The target is a cupin domain-containing protein from Sphingomonadaceae, possibly a single domain of a longer chain. Its binding site brought together a long, proline-rich loop, a neighbouring helix, and several strands with their connecting loops.

Target sequence: MASGATLDAENAALIREEGRAGGFVITRAADAEPMRPRKPRGVADPAAMLHPATLKGLQQMREDTGVPGAAARVLFSSEKLHVSYAWFKSGYPLPLHSHDADCYYLIVGGAMKVGTEVLEKGDGVMIPAGAPYTVTPLDEGVEFIEFRNAEDYDTNFRSKSETYWDRIAATREERGPIWAEEPQPVGFISVPGAAKRNP

Starting binder sequence: MLSEEEENELFNKMIEVVLIYQENKDSLSVEELEKKLDKILSPIVKKKLRREVREFFGDNGIDEDNPNKLELMVSFVPKKISRFFFF

Modelled complex:
Amino acid sequence: MASGATLDAENAALIREEGRAGGFVITRAADAEPMRPRKPRGVADPAAMLHPATLKGLQQMREDTGVPGAAARVLFSSEKLHVSYAWFKSGYPLPLHSHDADCYYLIVGGAMKVGTEVLEKGDGVMIPAGAPYTVTPLDEGVEFIEFRNAEDYDTNFRSKSETYWDRIAATREERGPIWAEEPQPVGFISVPGAAKRNP
Amino acid sequence: MLSEEEENELFNKMIEVVLIYQENKDSLSVEELEKKLDKILSPIVKKKLRREVREFFGDNGIDEDNPNKLELMVSFVPKKISRFFFF
């Protein structure tokens, strides 16, 4: 051997020798798919998810307001690691909720408020399983990467108040025209927005 | 795979199922409730919901002959509803 095995060649040989021939998964932002409804697991826990006010509020959240205030793409998903890119437009009214998995938010653009804390690019927050929380995007909106330690997790909306859900709905209606004038966030990952439907 | 329109119908009908069950569970028999719920479901939604309930029962070791299956099915719907939101 003429002395010159490159470091890349030596690393590849060691990987083959250890019997781990690959298993790497490369993801590309251009290939990221929208998050689809996931298969449910287990029995629902919180009583709020059966409450009429909550259920009607969730119907209102899915009504087409013309311009989306939020979007997400899946970057990688496996049993133990779920990674998504998401954005909220300014003032998006995220209802109070919890999960059955831990979640870490890494801000990559804009800003959001969690409780009294303002998080900006490079900041993050870990939300443990079971903890109720929400976030409030600021006037520039927010872009973030979400890490979860489970592929199949639940979202449990926590309010049983009709007044609360009326405020969520009113905020969506008020902000719809504002969101129509806001550019889609594209600072970190280009995520297709609400494209015109093909005829 | 369901179209966007069919997914919206599924979502809305799952909510309607829970609301009807909650309103009537103390005044109607299980058989009367099942008939009432069956009337509100289109063939496509009914097929999809049955498939998901069957998978839920299989994943949790629940026999389809379980005498409490309607109550169990309704308790499952909130988890399905939550999965329509990316947060």

The 87-residue minibinder laid its first helix against the target's helix around L55 and Q59. Its fourth helix ran along the target's loop around P40 and ended in a phenylalanine-rich tail that reached the strands. Binding was never measured, and every structure and outcome here is a computational prediction.

## Variant 1: N to A at position 60

With N to A at position 60, the binder was predicted to form its complex about as readily as the starting design. Its N60, in the third helix, had only grazed the target's G42, and alanine made no lasting contact. The amide apparently contributed little, and the swap was not kept.

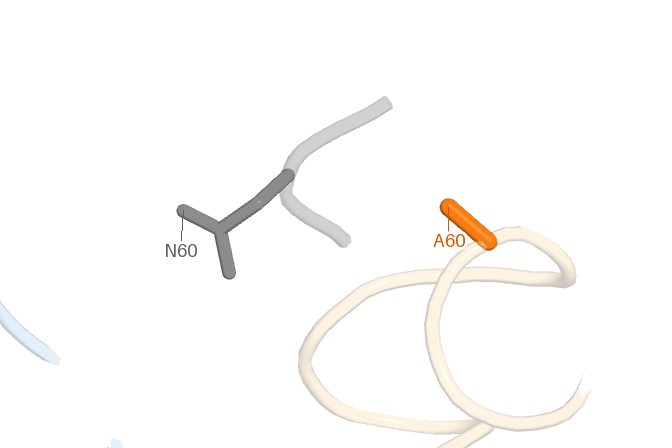
N to A at binder position 60, with the old binder laid onto the new pose, the old side chain gray and the new one orange; target residues, blue in close-ups, are too distant to appear. Dashes in these pictures mark polar contacts in a single prediction; only those that persist from model to model count as bonds in the text.

## Variant 2: E to T at position 55

For E to T at position 55, predicted binding was weaker than for the best design so far. The binder's E55 had reached from the third helix to form a salt bridge with the target's K39. Threonine, shorter and uncharged, held no contact, so the missing charge pair probably explains the loss. Glutamate stayed.

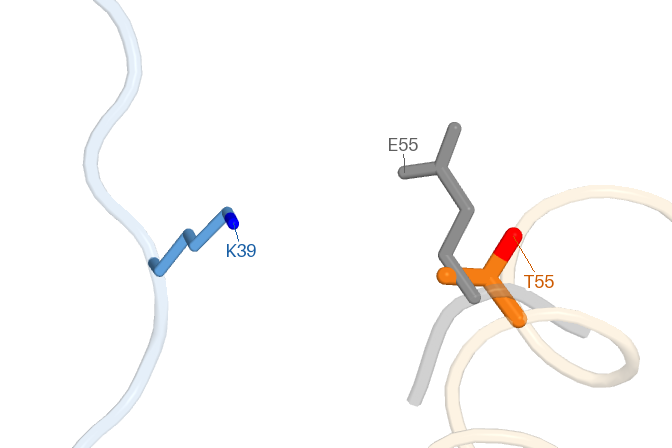
E to T at binder position 55, beside the target's K39.

## Variant 3: K to L at position 79

Swapping K to L at position 79 produced no net change in predicted binding. The binder's K79, in the fourth helix, had packed along the target's P40, G42, V43 and A44, hydrogen-bonded to the backbone of R41 and formed a salt bridge with D154. Leucine retained only the packing on A44. New packing elsewhere may have compensated, or the exposed polar bonds may have been worth little in competition with water. Lysine was retained.

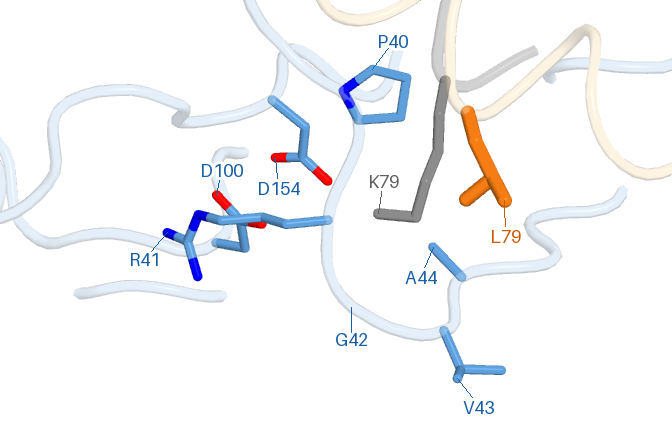
K to L at binder position 79, with the target's P40 to A44, D100 and D154.

## Variant 4: S to A at position 75

The calculation for S to A at position 75 gave tighter binding. The binder's S75, in the fourth helix, had only brushed the target's V43 and A44, whereas alanine packed against P46. A methyl group suits a nonpolar proline ring, and alanine favors helices more than serine does, so both effects may have helped. The binder's K80 also gained a hydrogen bond to the backbone of the target's R38. This variant became the best design so far.

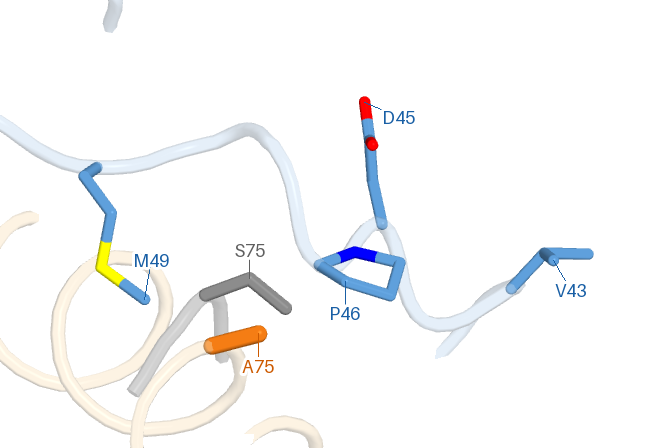
S to A at binder position 75, with the target's V43, D45, P46 and M49.

## Variant 5: R to Y at position 83

With R to Y at position 83, the complex was predicted to form far less readily. The binder's R83, late in the fourth helix, had formed salt bridges with the target's D152 and D154 and a hydrogen bond to the backbone of Y153. Tyrosine packed against much the same surface but made none of those bonds. A bulky ring without polar partners seems a poor fit beside these aspartates, and the swap was dropped.

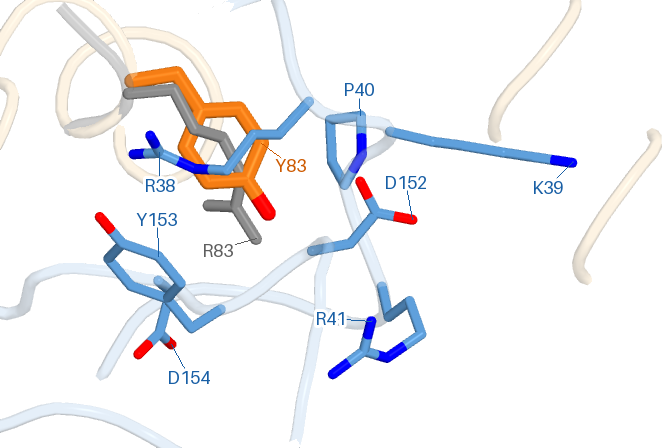
R to Y at binder position 83, between the target's R38 to R41 and D152 to D154.

## Variant 6: K to Y at position 48

For K to Y at position 48, modelled binding fell below that of the best design so far. Neither side chain at this third-helix position made steady contact with the target. Elsewhere, the binder's E7 lost a salt bridge to the target's R36, and its Q22 lost a hydrogen bond to the backbone of the target's L50. The contacts do not reveal how the swap caused this. Lysine stayed.

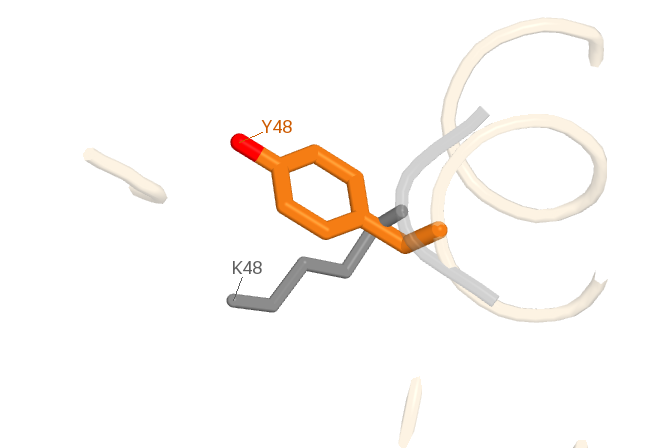
K to Y at binder position 48, with no target residue near enough to draw.

## Variant 7: F to M at position 76

Introducing F to M at position 76 produced a large loss in predicted binding. The binder's F76, in the fourth helix, had rested on the target's P40, and methionine failed to hold that contact. Aromatic faces pack well against proline rings, and a flexible chain was probably a poor substitute despite being hydrophobic. The swap was rejected.

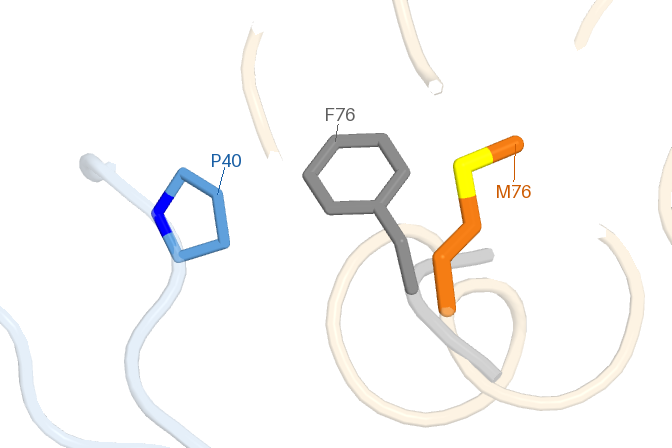
F to M at binder position 76, beside the target's P40.

## Variant 8: E to N at position 16

Computed binding for E to N at position 16 was much weaker. The binder's E16, in the first helix, had no lasting target contact. Asparagine gained a hydrogen bond to the target's Q59, but the binder's N12 lost its bond to that same residue, and its A75 came off the target's P46. Asparagine's weaker helix preference may have contributed, though the contacts hardly explain so large a drop. Glutamate was retained.

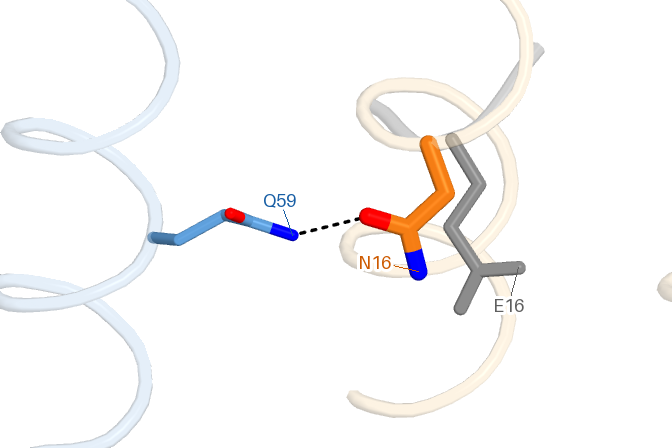
E to N at binder position 16, beside the target's Q59.

## Variant 9: F to Y at position 76

Given F to Y at position 76, the binder was expected to form its complex about as readily as the best design so far. Tyrosine packed on the target's P40 just as phenylalanine had. Set beside the methionine result, this suggests that the aromatic ring mattered and that an added hydroxyl was tolerated. Phenylalanine stayed.

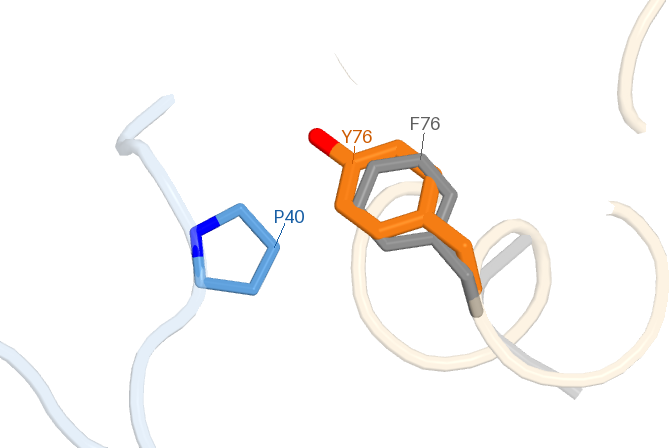
F to Y at binder position 76, beside the target's P40.

## Variant 10: I to G at position 81

For I to G at position 81, predicted binding was far weaker, and the binder could no longer be placed reliably on the target. Its I81 had only lightly touched the target's L50, L55 and L58. Glycine removes the hydrophobic side chain and loosens a helix, so it may have unsettled the fourth helix just ahead of the tail. The swap was dropped.

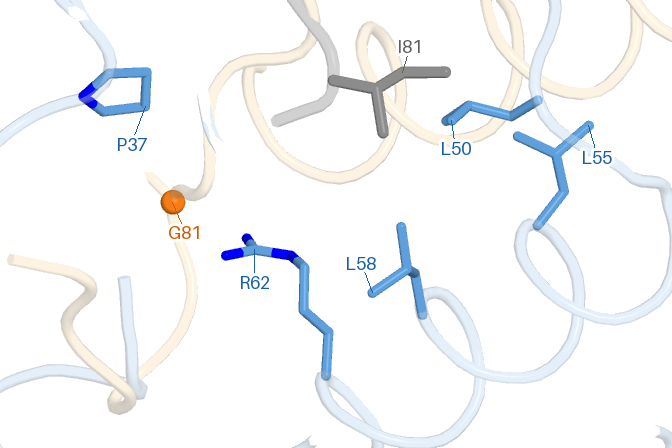
I to G at binder position 81, laid onto the earlier design's pose, with the target's P37, L50, L55, L58 and R62.

## Variant 11: F to L at position 85

Swapping F to L at position 85 produced a large loss in predicted binding and left the pose uncertain. The binder's F85, in the tail, had packed among the target's L58, M61, R62 and F157, bridging the helix and a strand. Leucine is hydrophobic too, but smaller and not flat, and it probably could not fill that space. Phenylalanine was kept.

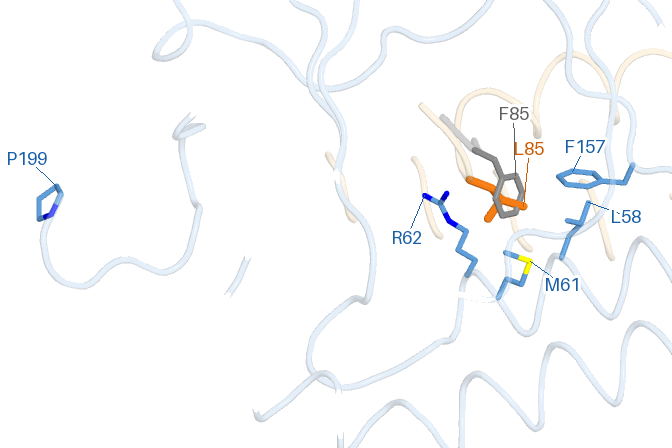
F to L at binder position 85, with the target's L58, M61, R62, F157 and P199.

## Variant 12: F to A at position 85

The calculation for F to A at position 85 gave much weaker binding, again without a dependable pose. A methyl group could hardly span the gap between the target's L58 and F157. Both replacements therefore point to a need for a large side chain here, probably an aromatic one, and the binder's F85 stayed.

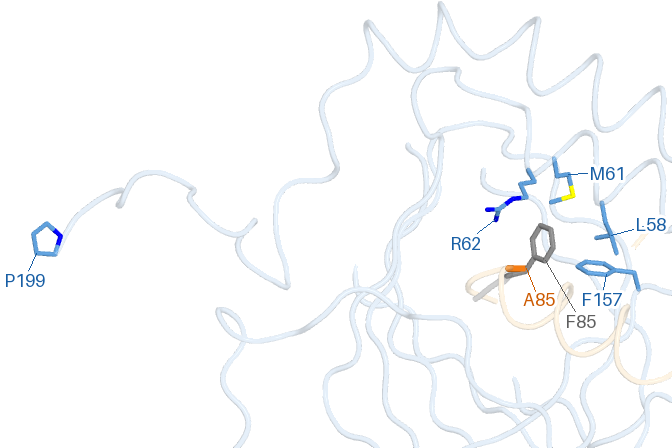
F to A at binder position 85, with the target's L58, M61, R62, F157 and P199.

## Variant 13: P to S at position 78

With P to S at position 78, the complex was predicted to form more readily. The binder's P78, in the fourth helix, had packed on the target's M49 and L50. Serine kept the M49 contact and hydrogen-bonded to the backbone of L50, which proline, lacking a donor, could not do. Removing proline may also have relaxed the helix. Nearby, the binder's I81 settled onto the target's L50, and its K79 bonded to the backbone of the target's V43. The swap joined A75 in the new best design so far.

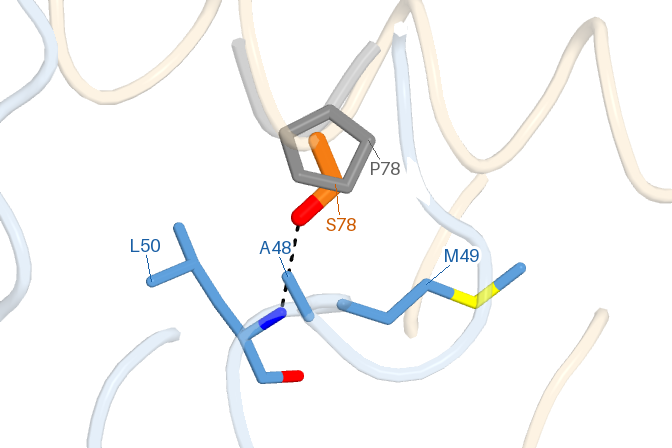
P to S at binder position 78, with the target's A48, M49 and L50.

## Variant 14: R to N at position 83

For R to N at position 83, predicted binding was about level with the best design so far. Asparagine gave up arginine's salt bridges to the target's D152 and D154, but hydrogen-bonded to D154 and the backbone of T155, and preserved a backbone bond with R38. Positive charge thus seemed dispensable. Tyrosine's earlier loss more likely came from its bulk or its lack of hydrogen bonds there. Arginine was retained.

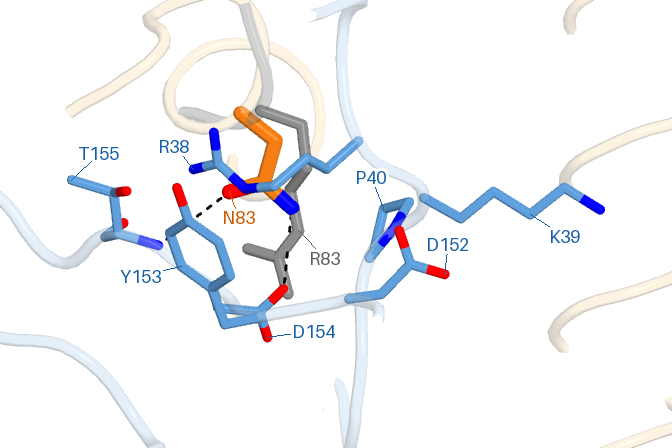
R to N at binder position 83, between the target's R38 to P40 and D152 to T155.

## Variant 15: F to D at position 11

Introducing F to D at position 11 produced a large loss in modelled binding. The binder's F11, in the first helix, had covered the target's L58, Q59 and R62. Aspartate still touched R62 and found a salt bridge with the target's R197, but let go of L58 and Q59. The charge pair apparently could not replace the ring's broad packing, and the swap was rejected.

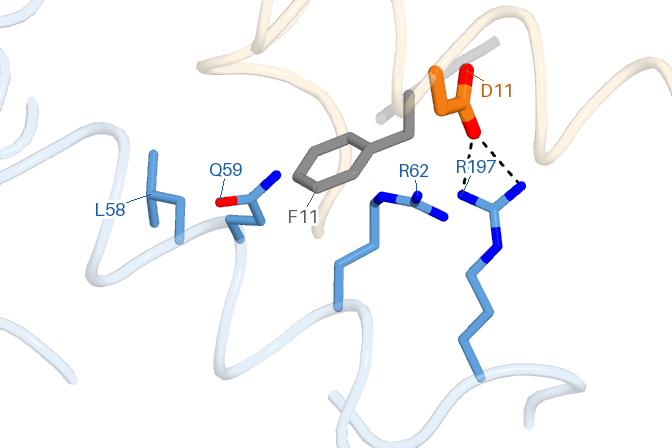
F to D at binder position 11, with the target's L58, Q59, R62 and R197.

## Variant 16: S to P at position 82

Computed binding for S to P at position 82 was essentially unaltered. The binder's S82 had only skimmed the target's R38, T155 and F157, while proline packed on L50, T155 and F157. That extra packing may have been offset by strain from a proline near the end of the fourth helix. Serine stayed.

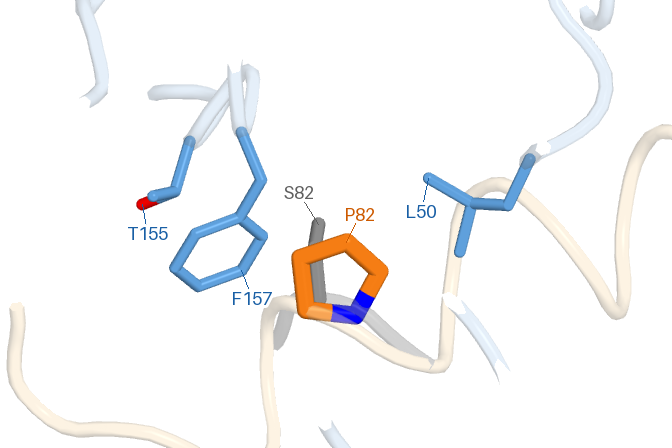
S to P at binder position 82, with the target's L50, T155 and F157.

## Variant 17: Q to D at position 22

With Q to D at position 22, the complex was expected to form about as readily as before. The binder's Q22, in the first helix, had packed on the target's M49 and P52 and hydrogen-bonded to the backbone of L50. The shorter aspartate only grazed P52, suggesting that those contacts added little. The swap was not kept.

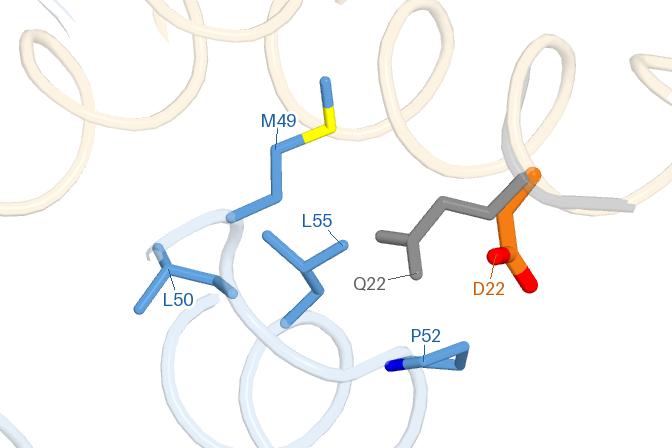
Q to D at binder position 22, with the target's M49, L50, P52 and L55.

## Variant 18: F to D at position 84

For F to D at position 84, predicted binding roughly matched the best design so far. The binder's F84, at the end of the fourth helix, had packed on the target's P37 and R62. Aspartate still touched both and added a salt bridge to R62, which may have made up for the missing ring. The same swap at position 11 had abandoned a hydrophobic partner, whereas here both partners remained. Phenylalanine stayed.

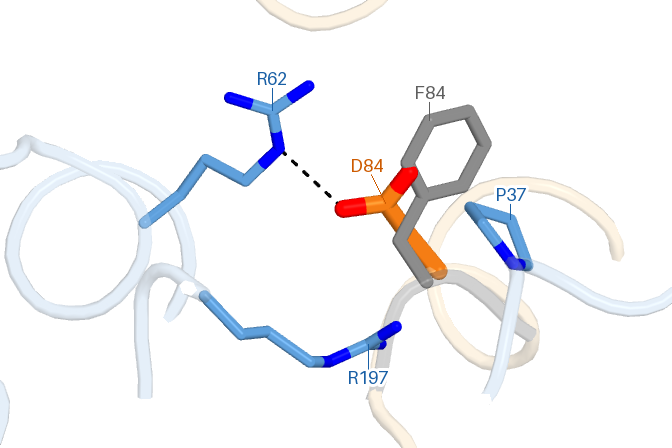
F to D at binder position 84, with the target's P37, R62 and R197.

## The final design

The overall best was variant 13, carrying S to A at position 75 and P to S at position 78. It was predicted to bind far better than the starting design, with a confidently modelled interface.

Final binder sequence: MLSEEEENELFNKMIEVVLIYQENKDSLSVEELEKKLDKILSPIVKKKLRREVREFFGDNGIDEDNPNKLELMVAFVSKKISRFFFF

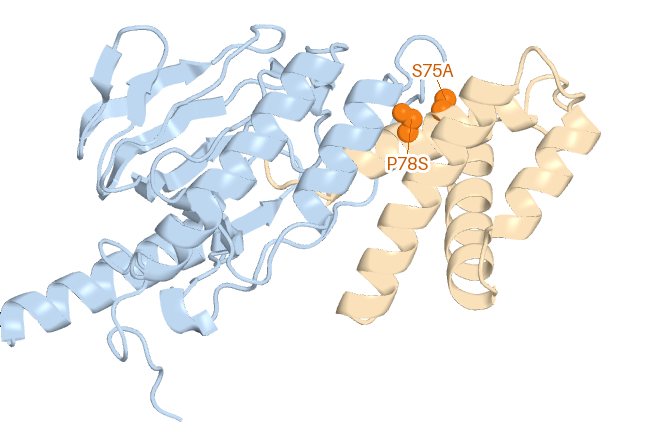
The whole final complex, with the target pale blue, the binder pale orange and the side chains that differ from the start as orange spheres.

## What the target wants from a binder

The predictions favor aromatic rings at three binder positions: 11 against the target's L58, Q59 and R62, 76 against its P40, and 85 among its L58, M61 and R62. Tyrosine served as well as phenylalanine at 76. The binder's F86 and F87 also packed extensively, around the target's F88 and Y92 respectively, but were never varied.

Along the binder's fourth helix, the predictions favor alanine at 75 against the target's P46, serine at 78 bonding to the backbone of the target's L50, and isoleucine at 81. Position 83 appears to need a hydrogen-bonding partner for the target's D154, either arginine or asparagine. In the third helix, glutamate at 55 is favored opposite the target's K39. Binder positions 22, 60, 79, 82 and 84 each tolerated the one swap tried.

The predictions argue against removing any of the rings at 11, 76 and 85, and against glycine at 81 or tyrosine at 83. They also favor keeping the binder's E16 and K48, whose replacement weakened modelled binding even though neither held steady contact with the target.